Notebook on a 64-residue minibinder against a MazF-family toxin

The target is the mRNA-degrading endonuclease toxin of a MazEF toxin-antitoxin module from Bacillota; the sequence used may be one domain of it. Toxins of this family cut messenger RNA and are held in check by a partner antitoxin.

Target sequence: MSKREYEKEAIIDEKDQDKLINELNSIFPEIKKPFFKKTIDLIKNIPLLIKLHYNSKENKRLQSLDKNKLKQHPIRPTRGQIFNAEIGENIGSELSGNHLVIIMQNDQGNKLAEKVNVLPIEGDGNKGKRPIYEKLTNDDLEWGKIDKDPSRIVITNIMTLDKARLGIRIGKVKKTKMNEISRLLKGQLGL

The site combines helix residues (Leu48 to Gln63, and Lys163 to Arg165), strand residues (Gln81, Phe83, Asn84, Glu86) and loops (Asp66 to Pro77, and Leu166 to Arg169). It offers greasy patches at Leu62, Pro74, Ile75 and Ile168, polar asparagines at Asn55 and Asn59, and positive charge at Arg76 and Arg169.

Starting binder sequence: MLEKVAAYFKEKMPEVYKKLGGDAEKALSLFQQLTGSDDDDDSDEELLYALQYAKRHYDILYGR

Structure prediction before any mutation:
């Protein structure tokens, strides 16, 4: 099957639909009453993930077909920019849902890569302490605005996201603040 | 680049452009917010591709 045919928006046939139904039916013994809401949230997230996955794959396909026209990724953030992001539905104490994230990756890699390294931001900036959390306020921004002032940067949660998960840019952190965030992150990672 | 971005929004994202008050500078700003790039050195073909990506991305995340 060609890469073009794989990327088509063809709807799966009845045999494959039946297989999906059987897989879904097989999970019912694992779904316990206290966690039913979590299970619904996981399932409701799947259509968005499918769309983001296909958008990421379509971009990769187009880059491979037209080298003179598509040498750079269409999403090219710079270090310190803050984006809205779809983290997705995860487990336990892992971060889930929609959050602001700070781009941590250096600028030279950001024009070509399909992924970025980020630190997530939570509300409740008056809660939590260094080195796990770092307070973020609008005074820390070079430009833009965060709605929840103060917020908190989760230093311990460095993560890699496909760029398709990034929503809109809402601001940029001042260089001096980024230096402090970097210092805390190095300490967390034993560097 | 302003004119090309505004023309694209007017033609391909007309409801969004109307919500922005038909303001070319606001269309450029939204495009920059979607891509994270304030650069103006893209070729016409690279700009068109980025606009097409931004439209698909906007539609997926914000419901058009």
């Amino acid at each position: 099957m060609s890469k073009r045919e794989y990327e088509k928006e063809a709807i799966i046939d009845e045999k494959d639909q039946d297989k999906l139904i059987n897989e879904l039916n097989s999970i019912f013994p694992e779904i316990k009453k206290p966690f039913f809401k979590k299970t619904i949230d996981l399932i409701k997230n799947i259509p968005l993930l499918i769309k983001l996955h296909y958008n990421s794959k379509e971009n990769k396909r187009l880059q491979s077909l037209d080298k003179n026209k598509l040498k750079q990724h269409p999403i090219r953030p710079t270090r310190g920019q803050i984006f809205n992001a779809e983290i997705g539905e995860n487990i336990g104490s892992e971060l889930s849902g929609n959050h602001l994230v700070i781009i941590m990756q250096n600028d030279q890699g950001n024009k070509l890569a399909e992924k970025v390294n980020v630190l997530p931001i939570e509300g409740d900036g008056n809660k939590g302490k260094r080195p796990i959390y770092e307070k973020l306020t609008n005074d820390d921004l070079e430009w833009g605005k965060i709605d929840k002032d103060p917020s908190r940067i989760v230093i311990t949660n460095i993560m890699t996201l496909d760029k398709a998960r990034l929503g809109i840019r809402i601001g940029k952190v001042k260089k001096t603040k980024m230096n402090e965030i970097s210092r805390l992150l190095k300490g967390q990672l034993g560097l | 680049m302003l004119e090309k971005v505004a023309a694209y929004f007017k033609e391909k994202m007309p409801e969004v452009y109307k919500k922005l008050g038909g303001d070319a500078e606001k269309a450029l700003s939204l495009f920059q917010q979607l891509t994270g790039s304030d650069d103006d050195d893209d070729s016409d073909e690279e700009l068109l591709y980025a606009l097409q990506y931004a439209k698909r991305h906007y539609d997926i995340l914000y419901g058009r």

In the starting complex, binder helix 3 and the loop after it run along target Arg76, Gln81 and Arg169, while binder helix 4 lies over target Asn55, Asn59 and Pro74. Every swap below is made in the binder. Structures and binding effects alike are computed, not measured, and may be mistaken.

1. The first variant carries G36V, D38A and Y53W. Predicted binding is greatly reduced, and the parent sequence stays. In the parent, Gly36, in the loop after helix 3, makes backbone hydrogen bonds to target Gln81 and Arg169; Asp38, in the same loop, forms a salt bridge with Arg169; Tyr53, on helix 4, packs against target Asn55, Asn59, Pro74 and Ile75. The variant has no dependable modelled placement, so its new contacts can't be read. Losing the negative charge of Asp38 opposite Arg169 probably hurts, but the three swaps can't be separated.

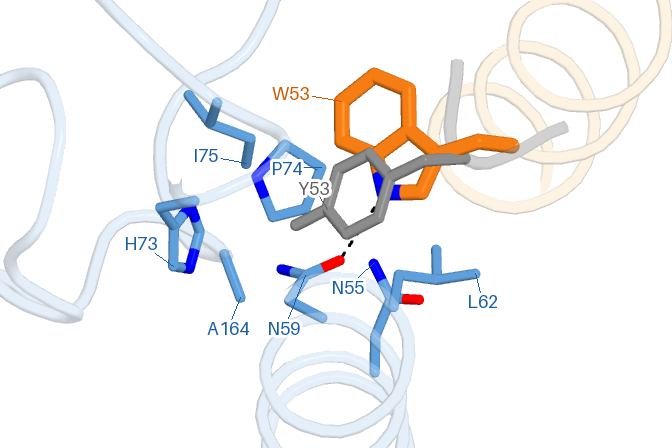
Close-up of Y53W, with the old side chain gray, the new one orange and target residues, among them Asn59, Pro74 and Ile75, in blue. In every panel, a dashed line is a polar contact in that particular model; the description keeps to bonds found in a majority of the models.

2. G36Q, Y49M and Y53A come next, again on the starting design. The variant is predicted to be very harmful and is dropped. Tyr49, on helix 4, hydrogen-bonds to target Asn59 and packs on Leu62 and Pro74, next to the surface covered by Tyr53. Once more the model finds no reliable pose. Two aromatic rings are gone at once, and neither methionine nor alanine can replace both their bulk and their polar hydroxyl, which may be why the complex fails.

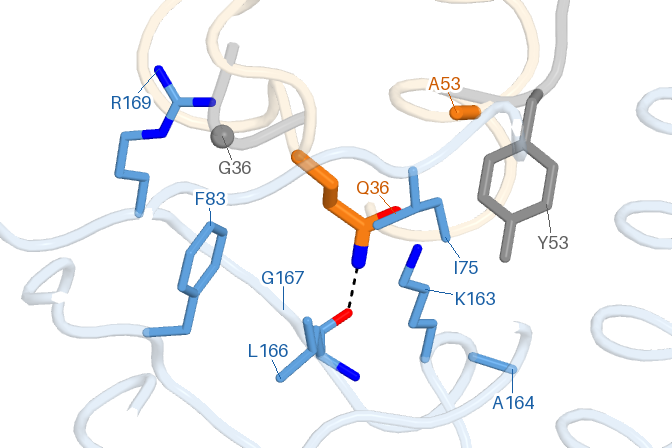
Close-up of G36Q and Y53A, with target residues including Phe83, Ala164 and Arg169.

3. This variant makes two helix 4 swaps, Y53F and I60M. The predicted effect is negative, though not drastic, and the parent sequence is kept. Phe53 still packs on target Asn59, Pro74 and Ile75, trading Asn55 for Leu62, and Met60 keeps the contacts of Ile60 with Lys51, Leu52 and Asn55. The losses lie nearby: Tyr49 gives up its hydrogen bond to Asn59 and its packing on Pro74, and Tyr62 no longer bonds to the backbone of Ile168. Those lost polar contacts are a likely cause, but which swap brings them about is unclear.

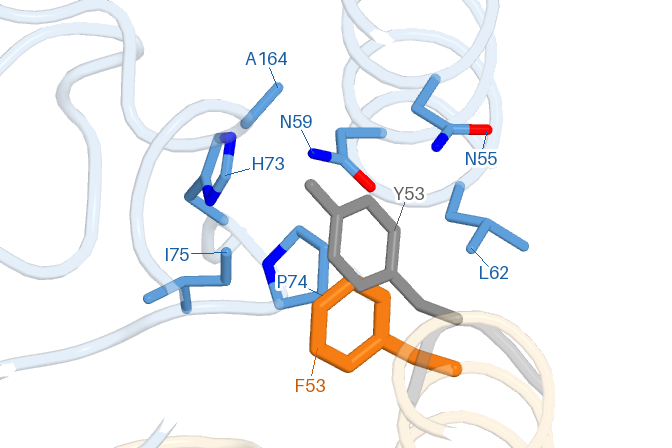
Close-up of Y53F, with target residues including Asn59, Leu62 and Pro74.

4. Q32R, D39E and A50M are combined. Predicted binding is improved, and all three swaps are carried forward. Residue 32, at the end of helix 3, only grazes target Arg169 before and after. In the loop, Glu39 forms a salt bridge with target Lys111, which Asp39 merely approached. On helix 4, Met50 packs on target Pro74 and Arg76, where Ala50 hardly reached. Gln33 also gains a side-chain hydrogen bond to the backbone of Arg169. The longer acid and the larger greasy side chain plausibly both help, though their shares are unknown.

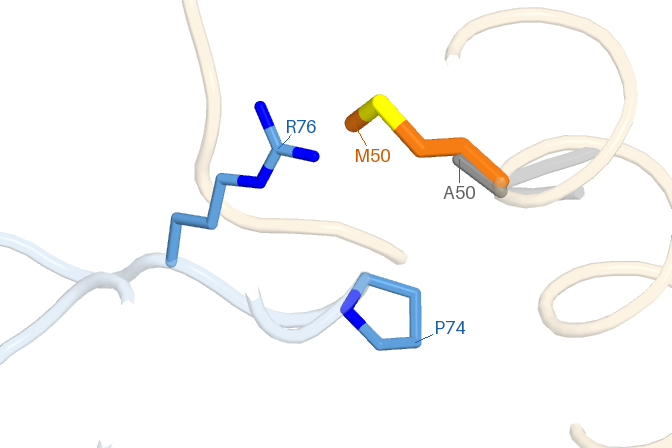
Close-up of A50M, with target Pro74 and Arg76.

5. The swaps are L34M, D38N and E39L, and the variant is predicted to be far worse than the parent sequence, which stands. Met34, on helix 3, packs on target Ile168. In the loop, Asn38 keeps only a hydrogen bond to Arg169 in place of a salt bridge, and Leu39 packs on Arg76 instead of pairing with Lys111. New contacts from Glu46 to Leu70 and from His57 to the backbone of Ala164 do not make up for this. The loop has lost two negative charges facing a basic surface, a reasonable explanation for the drop.

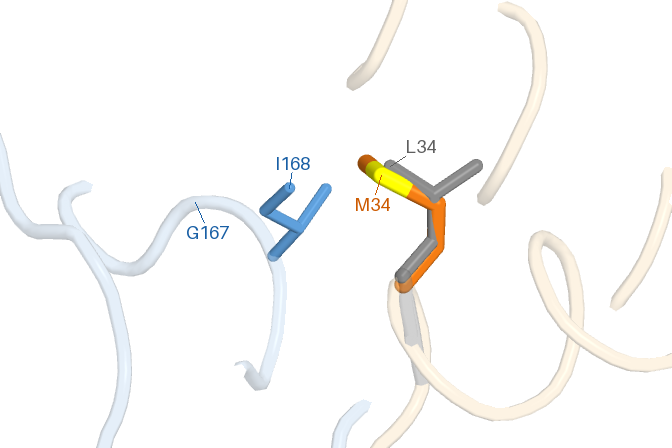
Close-up of L34M, with target Gly167 and Ile168.

6. Next are G36K, E39D and E45A. Predicted binding falls sharply, so nothing is kept. Gly36 holds its backbone bonds to target Gln81 and Arg169, Glu39 its salt bridge with Lys111, and Glu45, on helix 4, another with Lys69. With no trustworthy pose for the variant, what replaces them is unknown. Lysine at 36 would put a positive charge close to Arg169, which is likely to be unfavorable.

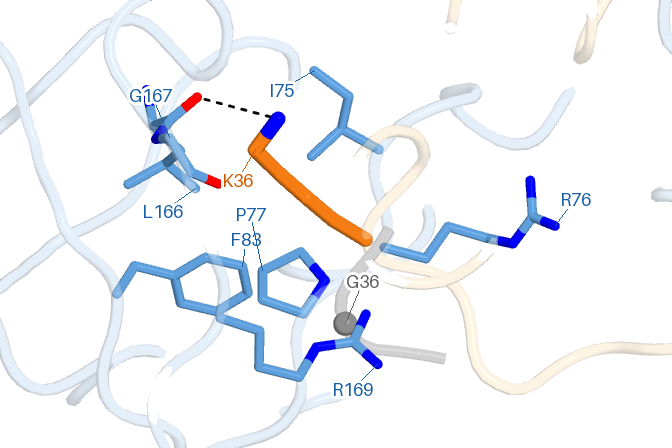
Close-up of G36K, with target residues including Arg76, Phe83 and Arg169.

7. Two tyrosines are introduced, Q33Y on helix 3 and I60Y on helix 4. The predicted effect is strongly negative, and the parent sequence remains. Gln33 pairs with target Arg169 through both backbone and side chain, while Ile60 packs on Lys51, Leu52 and Asn55. The variant has no settled placement. Tyrosine is bulkier than either original residue, so crowding is a fair guess, but the swaps were not tested apart.

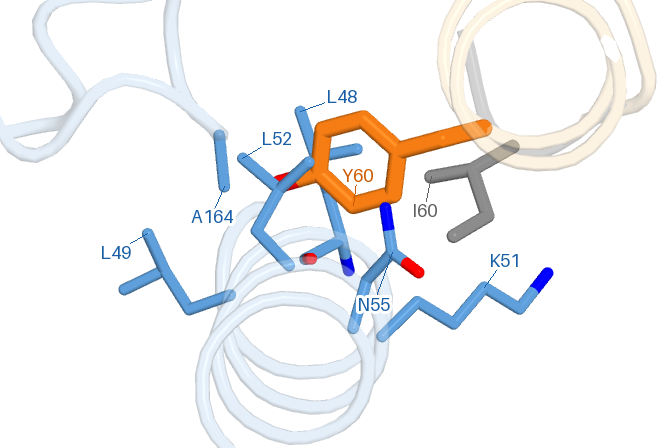
Close-up of I60Y, the variant laid onto the earlier design's pose, with target residues including Lys51, Leu52 and Asn55.

8. E46Y and H57Y both fall on helix 4. This variant is predicted to be very harmful and goes no further. Glu46 only skims target Lys69, whereas His57 packs on Ile75 and Ala164 and hydrogen-bonds to the backbone of Leu166. No believable pose emerges. Tyrosine at 57 is larger than histidine and may not fit in that contact, although the loss of the acid at 46 could also matter.

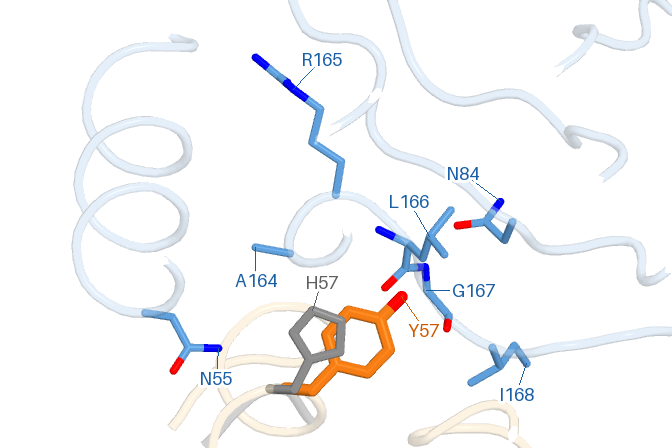
Close-up of H57Y, the variant laid onto the earlier design's pose, with target residues including Ala164, Leu166 and Ile168.

9. With L34K and E46R, predicted binding is again much reduced, and the parent sequence is retained. Leu34, on helix 3, sits lightly against target Ile75, Gly167 and Ile168; Glu46, on helix 4, lies near Lys69. The variant's position on the target can't be modelled with assurance. Both swaps add positive charge, one beside greasy residues and one beside a lysine, and neither setting seems likely to welcome it.

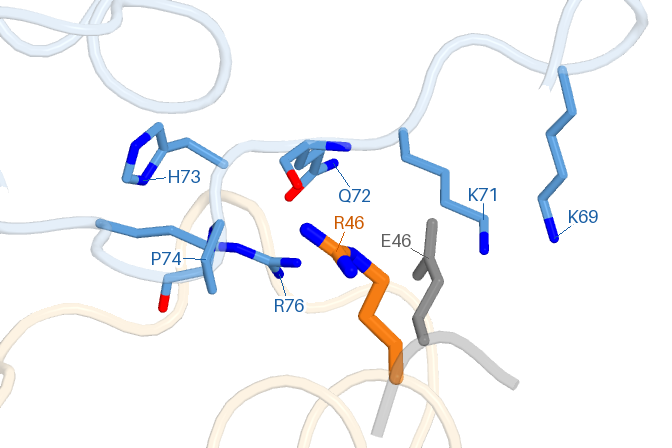
Close-up of E46R, the variant laid onto the earlier design's pose, with target residues including Lys69, Pro74 and Arg76.

10. G36T, Y53L and L61Y are made together. The variant is predicted to be far weaker and is discarded. Gly36 and Tyr53 have the roles already described; Leu61, near the end of helix 4, lightly touches target Leu48, Leu52, Glu86, Leu166 and Gly167. The model offers no firm pose. Leucine at 53 keeps a greasy surface but loses the aromatic ring, which may count against it, though any of the three swaps could be responsible.

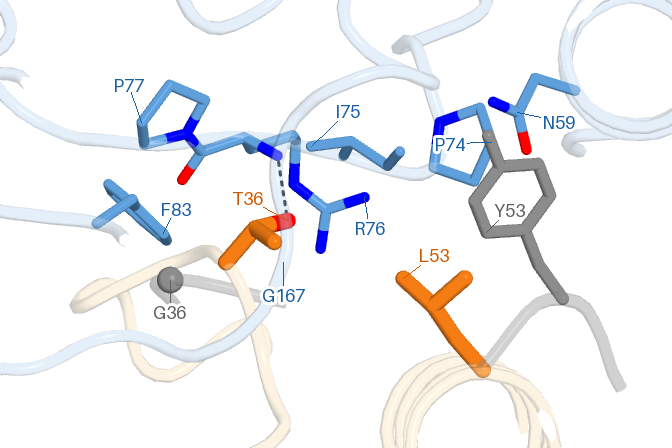
Close-up of Y53L and G36T, with target residues including Asn59, Pro74 and Phe83.

11. The pair here is Y49I and M50Q, neighbors on helix 4. Predicted binding is greatly reduced, and neither swap is kept. The binder shifts on the target, and neither new side chain holds a steady contact. Gone are the Tyr49 contacts with Asn59, Leu62 and Pro74, the Met50 packing on Pro74 and Arg76, and the backbone bonds of Thr35 and Gly36. New contacts by Leu34, Arg56 and Tyr62 do not compensate. Removing a polar aromatic and a greasy side chain together probably loosens the helix.

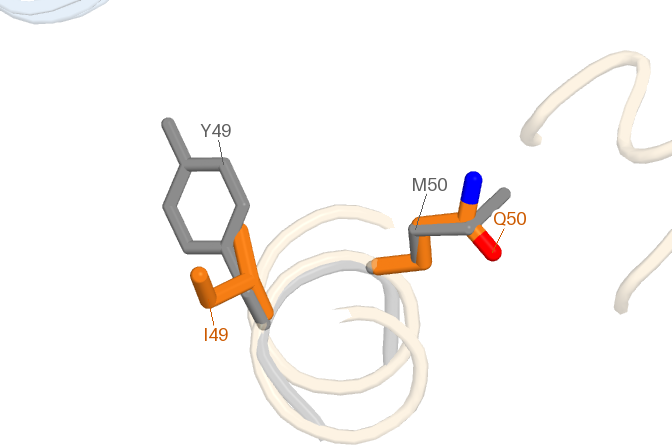
Close-up of Y49I and M50Q, the old binder laid onto the new pose, with no target residue close enough to be drawn.

12. G36H is paired with L61I. The predicted effect is strongly negative, leaving the parent sequence in place. The loop glycine's backbone bonds to target Gln81 and Arg169 are again at stake, while the change from leucine to isoleucine at 61 is modest. There is no dependable pose to compare. The bulk of histidine in the place of glycine is the likelier problem, but this remains an inference.

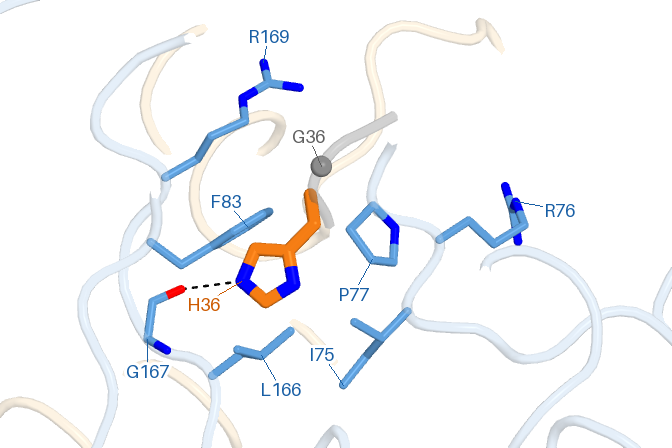
Close-up of G36H, with target residues including Arg76, Phe83 and Arg169.

13. The swaps are K18E, on helix 2, and H57T, on helix 4. The variant is predicted to be helpful, and both are carried forward. Residue 18 has no steady target contact before or after. Thr57 gives up the packing of His57 on Ile75 and Ala164 and its bond to the backbone of Leu166, keeping only light touches on Asn55 and Leu166. Arg56 now packs on target Asn55. On balance contacts are lost, so they don't explain the gain.

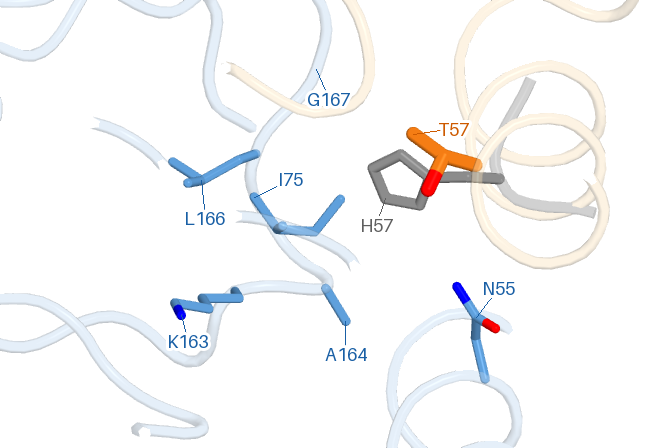
Close-up of H57T, with target residues including Asn55, Ala164 and Leu166.

14. Q33R, T35S and E46D are all fairly conservative. Predicted binding is essentially unchanged, and the parent sequence is kept. Arg33 retains the packing on target Ile168 and the bonds to Arg169, and Ser35 keeps its backbone pairing with Arg76. Asp46 still forms the salt bridge with Arg76 that Glu46 makes in the parent, but without the packing, and Leu34 loses its packing on Ile168. Similar polarity and charge probably preserve most of the interface.

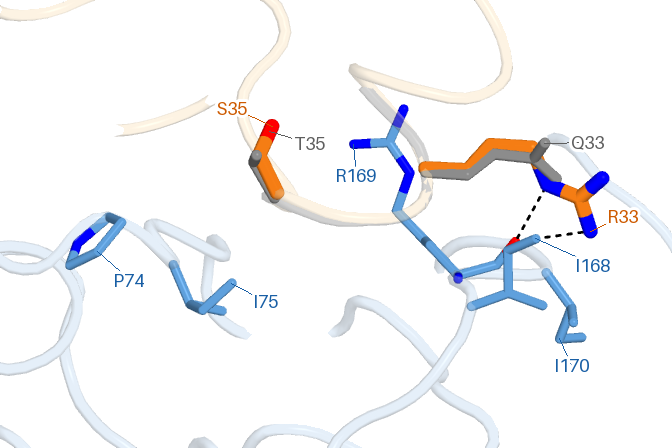
Close-up of Q33R and T35S, with target residues including Pro74, Ile168 and Arg169.

15. Two alanines, G36A and T57A, make up this variant. It is predicted to be harmful, and the parent sequence stays. Ala36 packs on target Phe83, but the backbone bonds to Gln81 and Arg169 are gone. Ala57 only brushes Asn55, and Arg56 loses its packing there. The missing backbone bonds are the plainest likely cause, even with the smallest possible side chain added at 36.

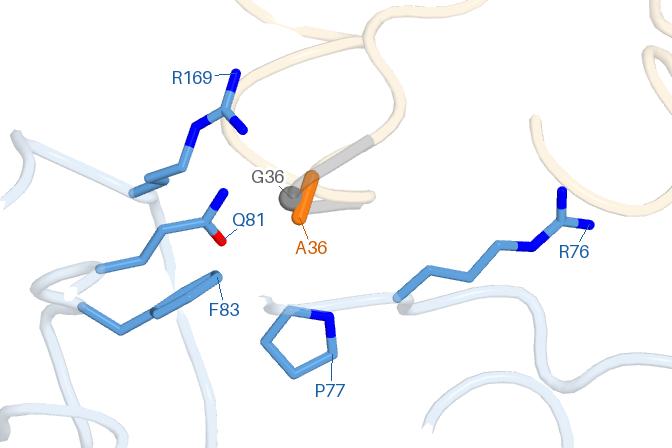
Close-up of G36A, with target residues including Gln81, Phe83 and Arg169.

16. L34I, Y49F and L61E are tried together. Predicted binding is reduced, and none is adopted. Ile34 touches target Ile168 only lightly, where Leu34 packed. Phe49 packs on Asn59, Leu62, Gln63, Leu70 and Pro74, but the hydrogen bonds of Tyr49 to Asn59 and Gln63 disappear. Glu61 exchanges packing on Glu86 for a hydrogen bond to Asn84. Gln33, Tyr53 and Arg56 also lose contacts. Phenylalanine has no hydroxyl, so the lost bonds at 49 may be part of the cost.

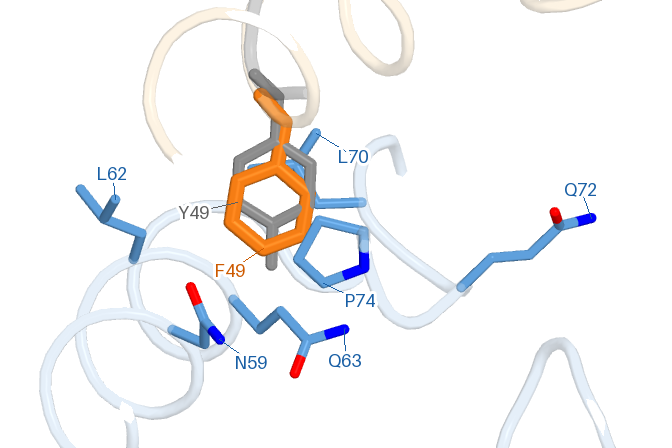
Close-up of Y49F, with target residues including Asn59, Gln63 and Pro74.

17. This variant has K12N on helix 1, D42P in the loop and Q52G on helix 4. The predicted effect is positive, and all three swaps are kept. Residues 12 and 52 have no steady target contact before or after. Asp42 formed a salt bridge with target Arg76; Pro42 makes none, but Glu39 turns from Lys111 to Arg76. Tyr49 adds packing on Asn59, and Tyr53 gains a hydrogen bond to the backbone of Ala164. Glu39 taking over the Arg76 pairing may explain why the loss of Asp42 is tolerated.

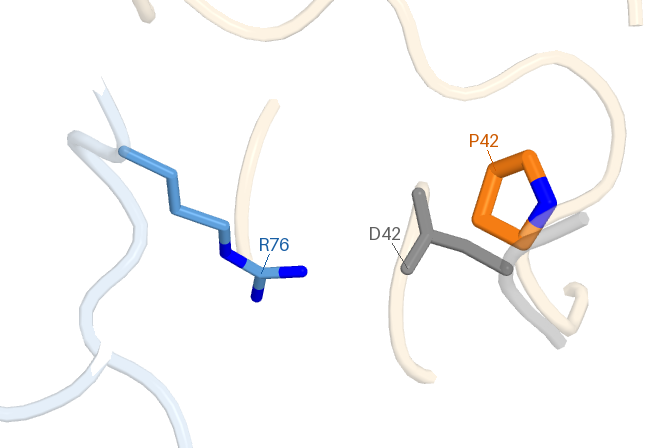
Close-up of D42P, with target Arg76.

The best design overall is this last variant, which joins Q32R, D39E, A50M, K18E, H57T, K12N, D42P and Q52G. It is predicted to be far better than the starting design.

Final binder sequence: MLEKVAAYFKENMPEVYEKLGGDAEKALSLFRQLTGSDEDDPSDEELLYMLGYAKRTYDILYGR

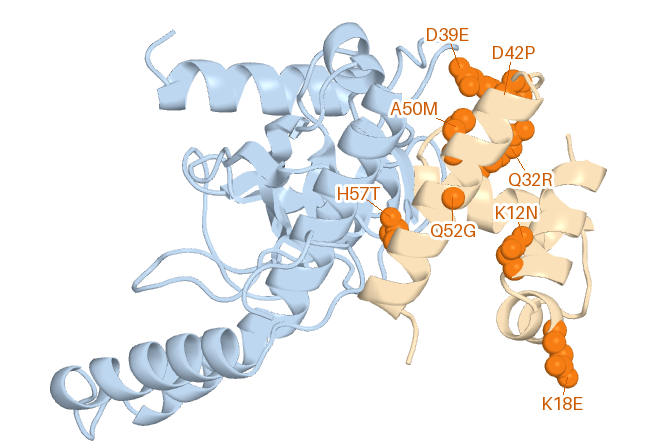
The whole final complex, target pale blue and binder pale orange, with side chains that differ from the start as orange spheres.

What does this target want from a binder? The predictions favor a backbone-paired edge at binder positions 33, 35 and 36, facing target Arg76, Gln81 and Arg169. Position 36 is best left as glycine: valine, glutamine, lysine, threonine, histidine and alanine all appear in weaker variants, though always beside other swaps. Position 34 favors leucine against Ile168, with the same caution about company.

Near the basic residues, the predictions favor acids: Asp38 toward Arg169, and Glu39 and Glu46 toward Arg76. Aspartate seems to serve at 46 as well, and position 42 can do without its acid once Glu39 covers Arg76.

On helix 4, tyrosine is favored at 49 and 53, where it offers both an aromatic face and a hydrogen bond, and methionine suits 50, over Pro74 and Arg76. Arg56, Ile60 and Tyr62 complete the contact with Asn55, Leu52 and Ile168. Threonine at 57 looks better than histidine, for reasons the contacts leave open.

The things to avoid are added positive charge near Arg76, Lys69 or Arg169, loss of the loop acids, and side chains on Gly36. Since nearly every variant mixes several swaps, these remain leanings, and single swaps would be the way to test them.